Side-chain replacements in an antibody Fv against a zinc D-Ala-D-Ala carboxypeptidase

Target, a zinc D-Ala-D-Ala carboxypeptidase from Bacteroidales (possibly one domain of it): MTPNFPLAELLRSPTAQFHSVSNLPGMDELNALMDLAVYLLQPLRNAAGCPVTVTSGYRSPQLNKIVNGAKNSQHMKGQAADCTAPCGADRLLDILQSLNIPFDQAILYRKRNFLHLSYNPSNNRRQIIIKK

Starting Fv, numbered sequentially along each chain: VH: DVQLQESGPSLVKPSQTLSLTCSVTGDSIRRLFWSWIRKFPGNRLEYMGYVDLLGTPYYNPSLKSRISITRDTSKNQYYLDLNSVTTEDTATYYCANYYLDYWGQGTLVTVSA VL: DIVLTQSPATLSVTPGNSVSLSCRASQSVDLELHWYQQKSHESPRLLIKFVLFLESGIPSRFSGSGSGTDFTLSINSVETEDFGMYFCQQSYSEHWTFGGGTKLEIK

Backbone model:
């Protein structure tokens, strides 16, 4: 998919594996994951200069229910990924803001130290939300 | 609908620089990442590299510092420069988008003294 | 580099019969395997991405299977327009590679 974000990483879910539920996208969600990796995740990883790990990417509707995800979660559309990095989620957000690239949402979870990122080619709002 | 067209010389002498242009037409905002691929005599395909939406190139290690892929987004053009060519660089050269679902028609470049 | 070995090198088939083309990777490429068709005097055409996903406009007689190191492109009831070269390609490693190709020809 991209040098640092293979499809398997975007589909990986220990929770789905534990509950024996499927986490396979449809074609629309696959195409969204490709855009997310190509236009957002990989450019961010390159600028960060350190590994960026996707802890939650695509979520099937069943998986989203299990993790108590939002009813209209962008993860179910293949549009979102939750990311961590050794440099920290705060630093990732600073780097993202310094790039002139499109994104829809960036939600910083400071206490849990991860960054939720989404890409929607029809509506990239560049919305930044900071949570504790 | 996206269309890609390669252009450049069909004959290059050894030790010179091979320079090709890919011209892109149509609406492909999602496919602003462009690749170069070549096909050698004998049907061997080689991925050469790509340039991303920020203009950052990524190259096949076997081509090392001989290759340069650049772009001019105002002209919707992407460029391949391959330095210090030998007869082993004789191939049909294709431009394509990153997803490799849109390809140009290809251009044969012969490297010969 | 990840080497992709395609077999057979040439496959002769009578139209209407079904065929399977093999691609074997030197190490696991997970789901990062794609199939292309190239007819004489044409550019490569993407058929299947990520092993399973049939590209828009490709006939449903084409399908893909496999994972890890062993992959298969299947053509159910070959038609005359299907003759040509078929290549697999991996996007798992930092450096993308293609297989050596299988020529599908009329028997």
């Amino acid at each position: 998919m991209t040098p640092n974000f293979p499809l398997a990483e975007l589909l990986r879910s220990p929770t789905a594996q534990f509950h024996s539920v499927s986490n396979l996208p449809g074609m629309d969600e696959l195409n969204a994951l490709m855009d997310l990796a190509v236009y957002l995740l990989q450019p961010l990883r390159n600028a960060a200069g350190c590994p960026v790990t996707v802890t939650s990417g695509y979520r099937s509707p069943q998986l989203n229910k299990i993790v108590n995800g939002a009813k209209n979660s962008q993860h179910m559309k293949g549009q979102a990924a939750d990311c961590t990095a050794p440099c920290g989620a705060d630093r990732l957000l600073d780097i993202l803001q310094s790039l002139n690239i499109p994104f829809d949402q960036a939600i910083l979870y400071r206490k849990r130290n991860f960054l939720h990122l989404s890409y929607n080619p029809s509506n990239n709002r560049r919305q930044i939300i900071i949570k504790k | 609908d996206v269309q890609l067209q390669e252009s450049g010389p069909s004959l290059v002498k050894p030790s010179q620089t091979l320079s090709l242009t890919c011209s892109v037409t149509g609406d492909s905002i999602r496919r602003l990442f462009w690749s170069w691929i070549r096909k050698f005599p004998g049907n061997r395909l080689e991925y050469m590299g790509y340039v991303d939406l920020l203009g950052t190139p990524y190259y096949n290690p076997s081509l090392k510092s001989r290759i340069s892929i650049t772009r001019d987004t105002s002209k919707n053009q992407y460029y391949l420069d391959l330095n210090s060519v030998t007869t082993e660089d004789t191939a049909t050269y294709y431009c394509a988008n990153y997803y490799l679902d849109y390809w140009g028609q290809g251009t044969l470049v012969t490297v010969s003294a | 580099d990840i080497v992709l070995t395609q077999s057979p090198a040439t496959l002769s088939v009578t139209p209407g019969n079904s065929v399977s083309l093999s691609c074997r990777a030197s190490q696991s490429v997970d789901l990062e395997l794609h199939w292309y068709q190239q007819k004489s005097h044409e550019s490569p055409r993407l058929l299947i991405k990520f092993v399973l996903f049939l590209e828009s406009g490709i006939p449903s007689r084409f399908s893909g299977s496999g994972s890890g190191t062993d992959f298969t492109l299947s053509i159910n009831s070959v038609e005359t327009e299907d003759f040509g070269m078929y290549f697999c390609q991996q996007s798992y490693s930092e450096h993308w590679t293609f297989g050596g190709g299988t020529k599908l020809e009329i028997k």

All structures and effects on binding below were computed, not measured.

1. VH Y99R with VL F50L was predicted to bind much more weakly than the parent, here the starting design. VH Y99 had packed against target M34 and V38 and hydrogen-bonded to D35, while VL F50 lay against target M1, L7, L30 and M34. The variant had no reliable pose. Removing both rings from this largely hydrophobic surface was a plausible cause.

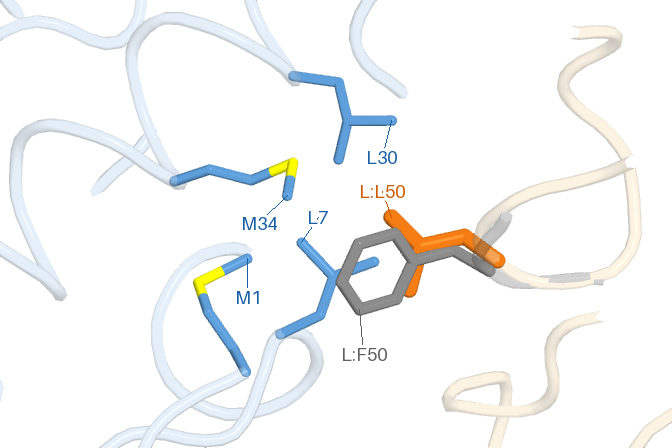
VL F50L, laid onto the parent's pose beside target M1, L7, L30 and M34, with the old side chain gray, the new one orange and target residues blue. Only one of the repeated predictions is pictured each time, with dashes for its possible hydrogen bonds; a bond that most other predictions lack is treated as absent in the text.

2. VH Y50F, Y58F and Y99K with VL F50Y were flagged for a predicted affinity loss. VH K99 formed a salt bridge with target D35 but no longer reached V38. VH F58, lacking a hydroxyl, lost the hydrogen bond to target N46, although it and VH F50 packed on target P3. VL Y50 kept its contacts, while neighbouring VL K49 lost its packing. The salt bridge apparently could not cover these losses.

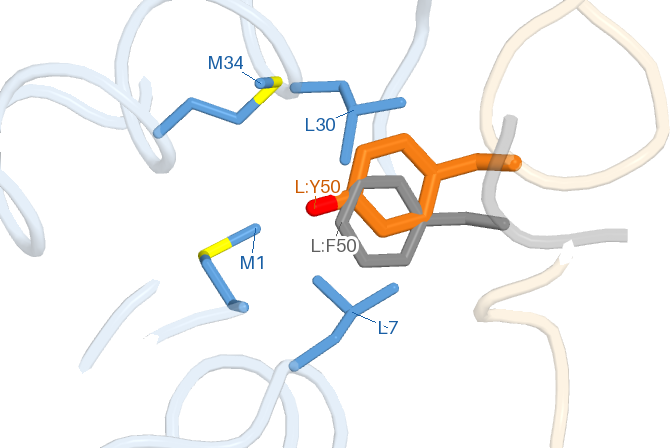
VL F50Y with target M1, L7, L30 and M34.

3. The mutant with VH R30Q, D52N and L53G plus VL L31P was computed to be strongly affinity-reducing, and could not be placed with confidence. In the parent, VH L53 had packed on target Y39 and I101, and the VH R30 backbone had bonded to Y39. The other two positions only grazed the target. Glycine removed a hydrophobic side chain and proline may have distorted CDR-L1.

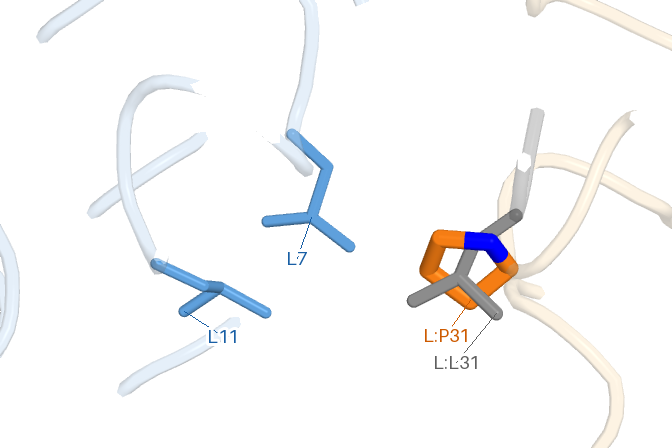
VL L31P with target L7 and L11.

4. With VH F33D and VL L31T, the predicted outcome was a steep decline, and no dependable pose emerged. VH F33 had rested on target V38 and Y39, whereas VL L31 only brushed target L7 and L11. The likelier culprit was the aspartate, since burying a charge against nonpolar side chains is costly.

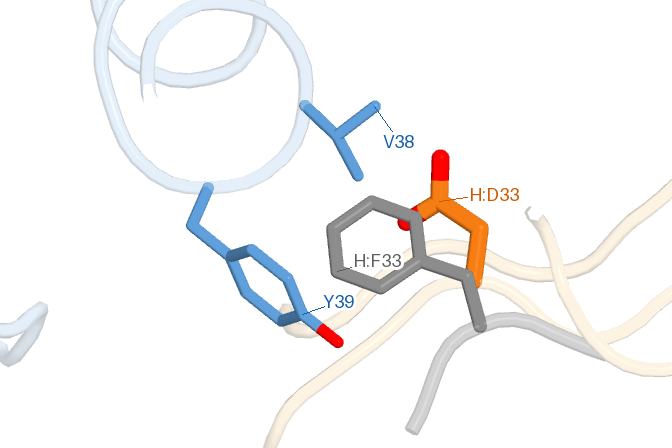
VH F33D, laid onto the parent's pose beside target V38 and Y39.

5. In silico, VH F33G with VH D52Y left affinity about the same, and the parent was kept. Glycine gave up the packing on target V38 and Y39. In CDR-H2, where VH D52 had only skimmed target N46, the tyrosine hydrogen-bonded to the target V38 backbone. One change may have offset the other, so the ring at VH 33 did not appear indispensable.

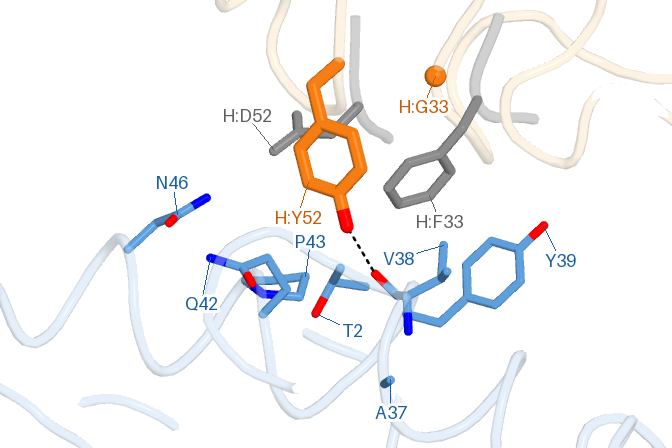
VH D52Y and F33G with target residues including V38, Y39 and N46.

6. VH R30Q with VH Y98N greatly weakened predicted binding. VH Y98, in CDR-H3, had hydrogen-bonded to the target M1 backbone and packed on T2 and V38, but the shorter asparagine kept only V38. VH Q30 lost the backbone bond to target Y39, and VH F33 also slipped off that residue. New VL contacts with target T2, N4 and L7 evidently did not compensate.

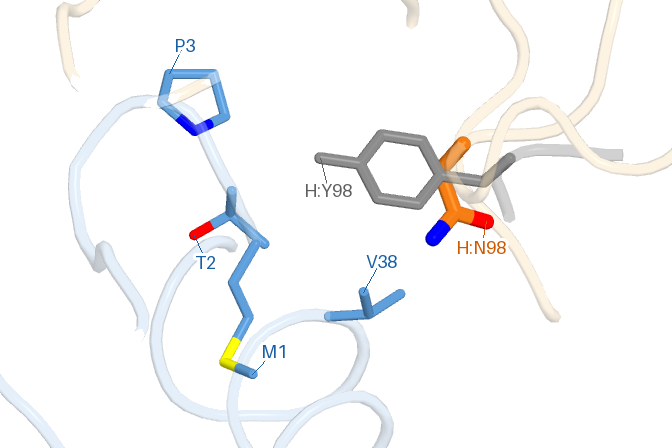
VH Y98N with target M1, T2, P3 and V38.

7. A variant carrying VH D52P, Y98T and Y99R and VL F53L was modelled as binding far more weakly than the parent. It lacked both CDR-H3 tyrosines, which had spanned target M1, T2, M34, D35 and V38, and the VL ring that had covered target M27 and L30. With no trustworthy pose, the cause was uncertain, but losing so much aromatic surface probably mattered.

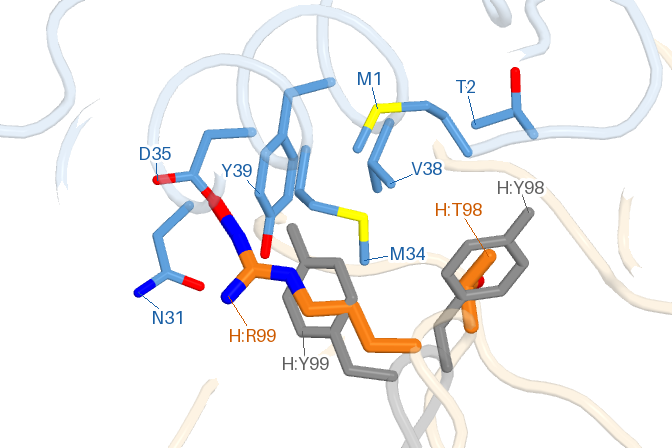
VH Y99R and Y98T with target residues including M1, M34, D35 and V38.

8. VH L32P, F33Y and Y50N with VL F53L drew a flag for lower predicted affinity. VH Y33 held target V38 but lost Y39, VH N50 lost a faint contact with target P3, and VH P32 stayed marginal. VL L53 still packed on target M27 and L30, although VL K49 came away from target M34. These small losses may have outweighed a new bond from VH Y99 to the target D35 backbone.

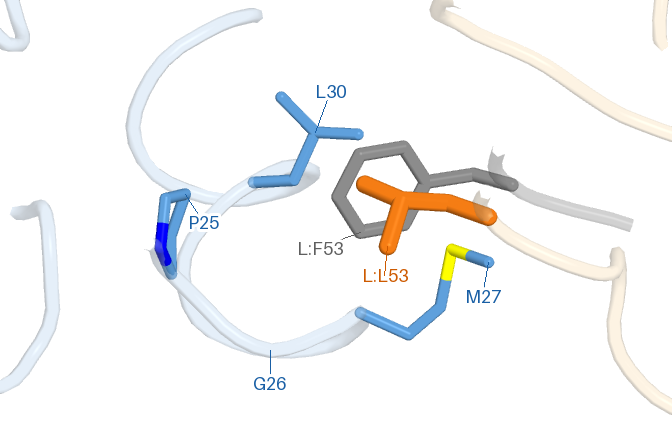
VL F53L with target P25, G26, M27 and L30.

9. VH Y50S and Y58R with VL F53L and L54Q were classed as sharply reducing predicted affinity, and the pose was unresolved. VH Y58 had supplied the hydrogen bond to target N46, and VL F53 had packed on target M27 and L30. VH Y50 and VL L54 had been peripheral. Three rings went at once, so no single replacement could be blamed.

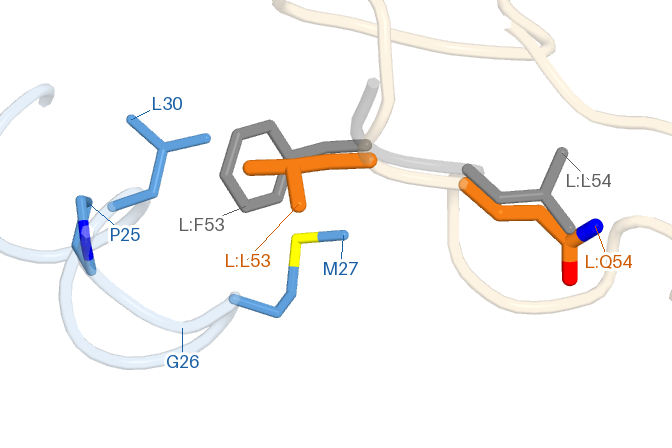
VL F53L and L54Q with target P25, G26, M27 and L30.

10. For VH L54I with VL F53I, the computed result was a large decline. VH I54 lost the leucine's contact with target I101, VL I53 kept target M27 but not L30, and VL K49 stopped packing on both M27 and L30. New contacts appeared with target L7, P43 and N46, but did not rescue it. Isoleucine branches close to the backbone, so it probably fitted these sites poorly despite being hydrophobic.

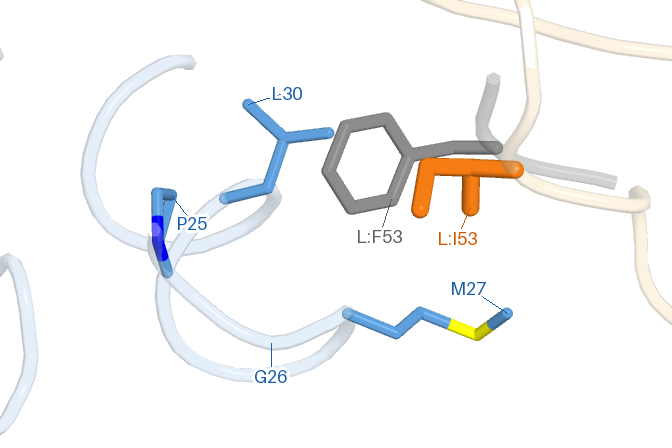
VL F53I with target P25, G26, M27 and L30.

11. In silico, VL D30E with VL E94D raised affinity, and this variant became the parent. VL E30 packed on target A8 as the aspartate had, and VL D94 stayed barely within reach of target P3. Both replacements kept the charge and changed only the length. The contacts did not explain the gain.

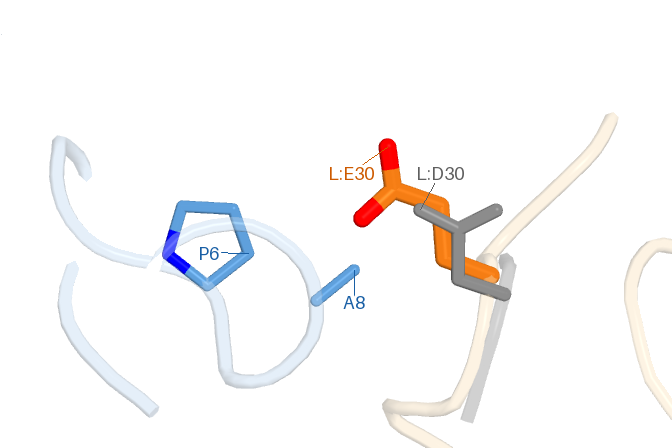
VL D30E with target P6 and A8.

12. VL E32D with VL F53Y strengthened predicted binding, and both were carried forward. VL Y53 kept the ring's packing on target P25, M27 and L30, gave up L24, and added a hydrogen bond to the P25 backbone. VL D32 stopped packing on target M1 but preserved the bonds to the M1 and L7 backbones. VL Y92 and D94 also settled against target P6 and P3, respectively. The added hydroxyl was an attractive explanation, though it was not tested alone.

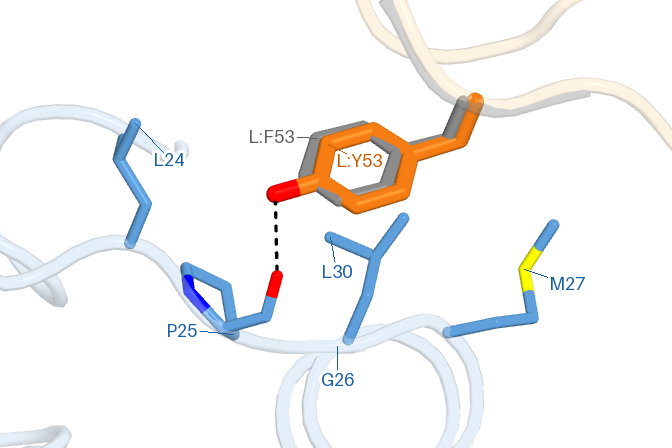
VL F53Y with target L24, P25, G26, M27 and L30.

13. VH L32I and Y58H with VL Y53M and S91G were expected to bind much more weakly than the parent. VH H58 lost the hydrogen bond to target N46, VL M53 the one to the target P25 backbone, and VL G91 the side-chain bond to the target M1 backbone. Packing also loosened between VH 32 and target Y39, and between CDR-L1 and target P6, L7 and A8. Each lost bond had involved a hydroxyl, suggesting that these groups mattered collectively.

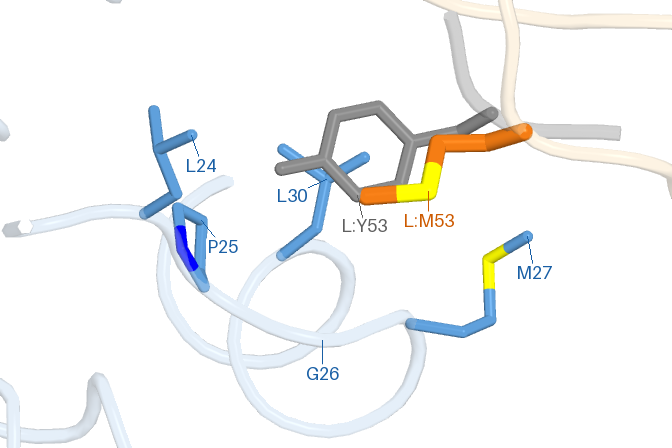
VL Y53M with target L24, P25, G26, M27 and L30.

14. VH L32R, F33L and L53F with VL S93A were flagged for a predicted affinity gain, and the variant became the parent. VH F53 kept target Y39 and I101 and also reached P43, while VH L33 still packed on target V38 and Y39. VH R32 touched Y39 less than the leucine had, VL 93 had no stable contact either way, and VL D94 eased off target P3. Wider hydrophobic coverage by the phenylalanine was the likeliest contributor.

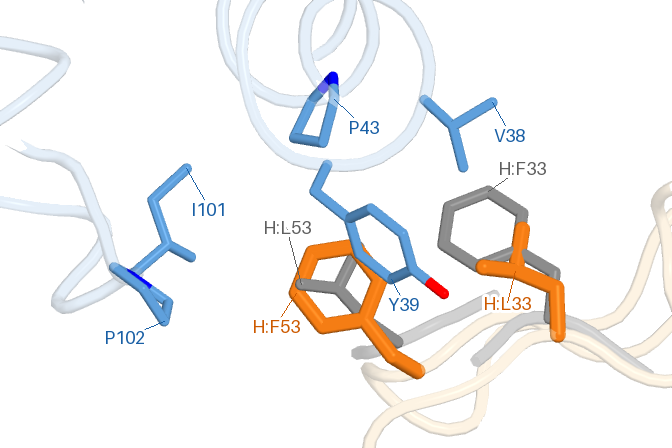
VH L53F and F33L with target V38, Y39, P43, I101 and P102.

15. The VL L31F and D94N mutant was computed to be roughly affinity-neutral and was not kept. The phenylalanine only brushed target L7 and A8, where the leucine had packed on L7. VL N94 remained at the fringe of target P3. Neither the added bulk nor the lost charge seemed to matter much.

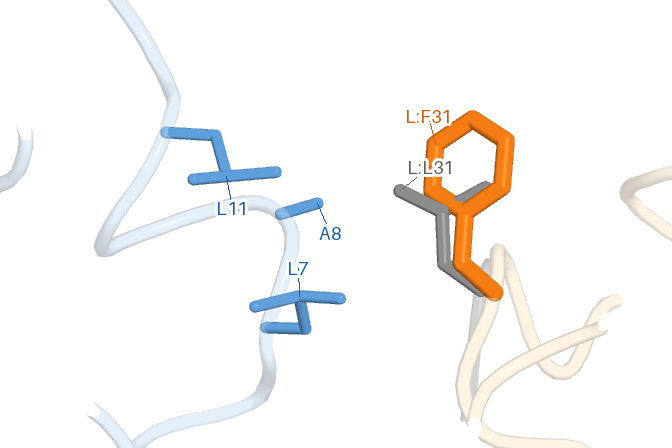
VL L31F with target L7, A8 and L11.

16. VH L33N and P57A with VL D32E and D94E brought essentially no predicted change, so the parent stood. VH N33 lost target V38 but packed on Y39 and bonded to it through its own backbone. VL E32 regained packing on target M1, while VH A57 and VL E94 made little or no contact. Gains elsewhere, including a salt bridge from VH R32 to target D35, may have been offset by losses such as the bond from VH Y58 to target N46.

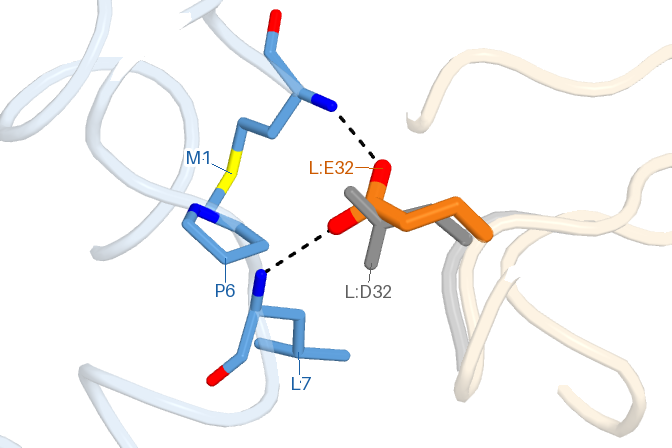
VL D32E with target M1, P6 and L7.

The best design came from trial 14, with a confidently modelled interface and far stronger predicted binding than the start. It carried VH L32R, F33L and L53F and VL D30E, E32D, F53Y, S93A and E94D.

Final sequence: VH: DVQLQESGPSLVKPSQTLSLTCSVTGDSIRRRLWSWIRKFPGNRLEYMGYVDFLGTPYYNPSLKSRISITRDTSKNQYYLDLNSVTTEDTATYYCANYYLDYWGQGTLVTVSA VL: DIVLTQSPATLSVTPGNSVSLSCRASQSVELDLHWYQQKSHESPRLLIKFVLYLESGIPSRFSGSGSGTDFTLSINSVETEDFGMYFCQQSYADHWTFGGGTKLEIK

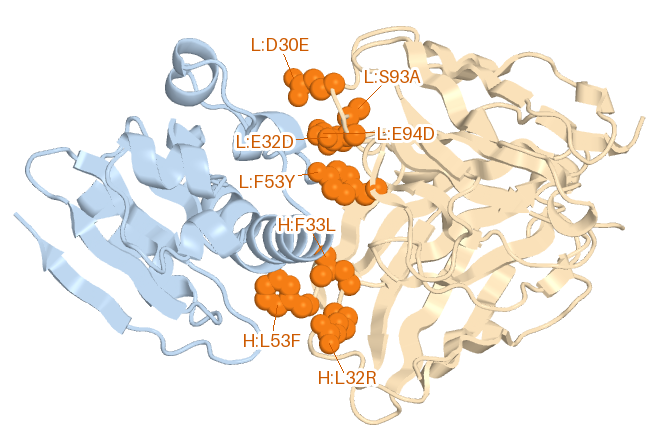
The final complex, with the target pale blue, the binder pale orange and side chains that differ from the start as orange spheres.

Since every trial combined replacements, the preferences at single positions are inferences. The predictions favored an aromatic core, with VH Y98 and Y99 against target M1, M34, D35 and V38, and VL F50, beside VL K49, on target M1, L7, L30 and M34. Around it they favored tyrosine at VL 53 for the target P25 backbone, M27 and L30, phenylalanine at VH 53 for target Y39, P43 and I101, and an uncharged residue such as leucine at VH 33. The preferred polar anchors were an acid at VL 32 and serine at VL 91 for the target's N-terminal backbone, and tyrosine at VH 58 for target N46. VL 94 tolerated several polar residues.

The predictions argued against trading the CDR-H3 tyrosines for charged or small side chains, placing aspartate at VH 33, using aliphatic residues at VL 53, or removing several hydrogen-bonding hydroxyls together.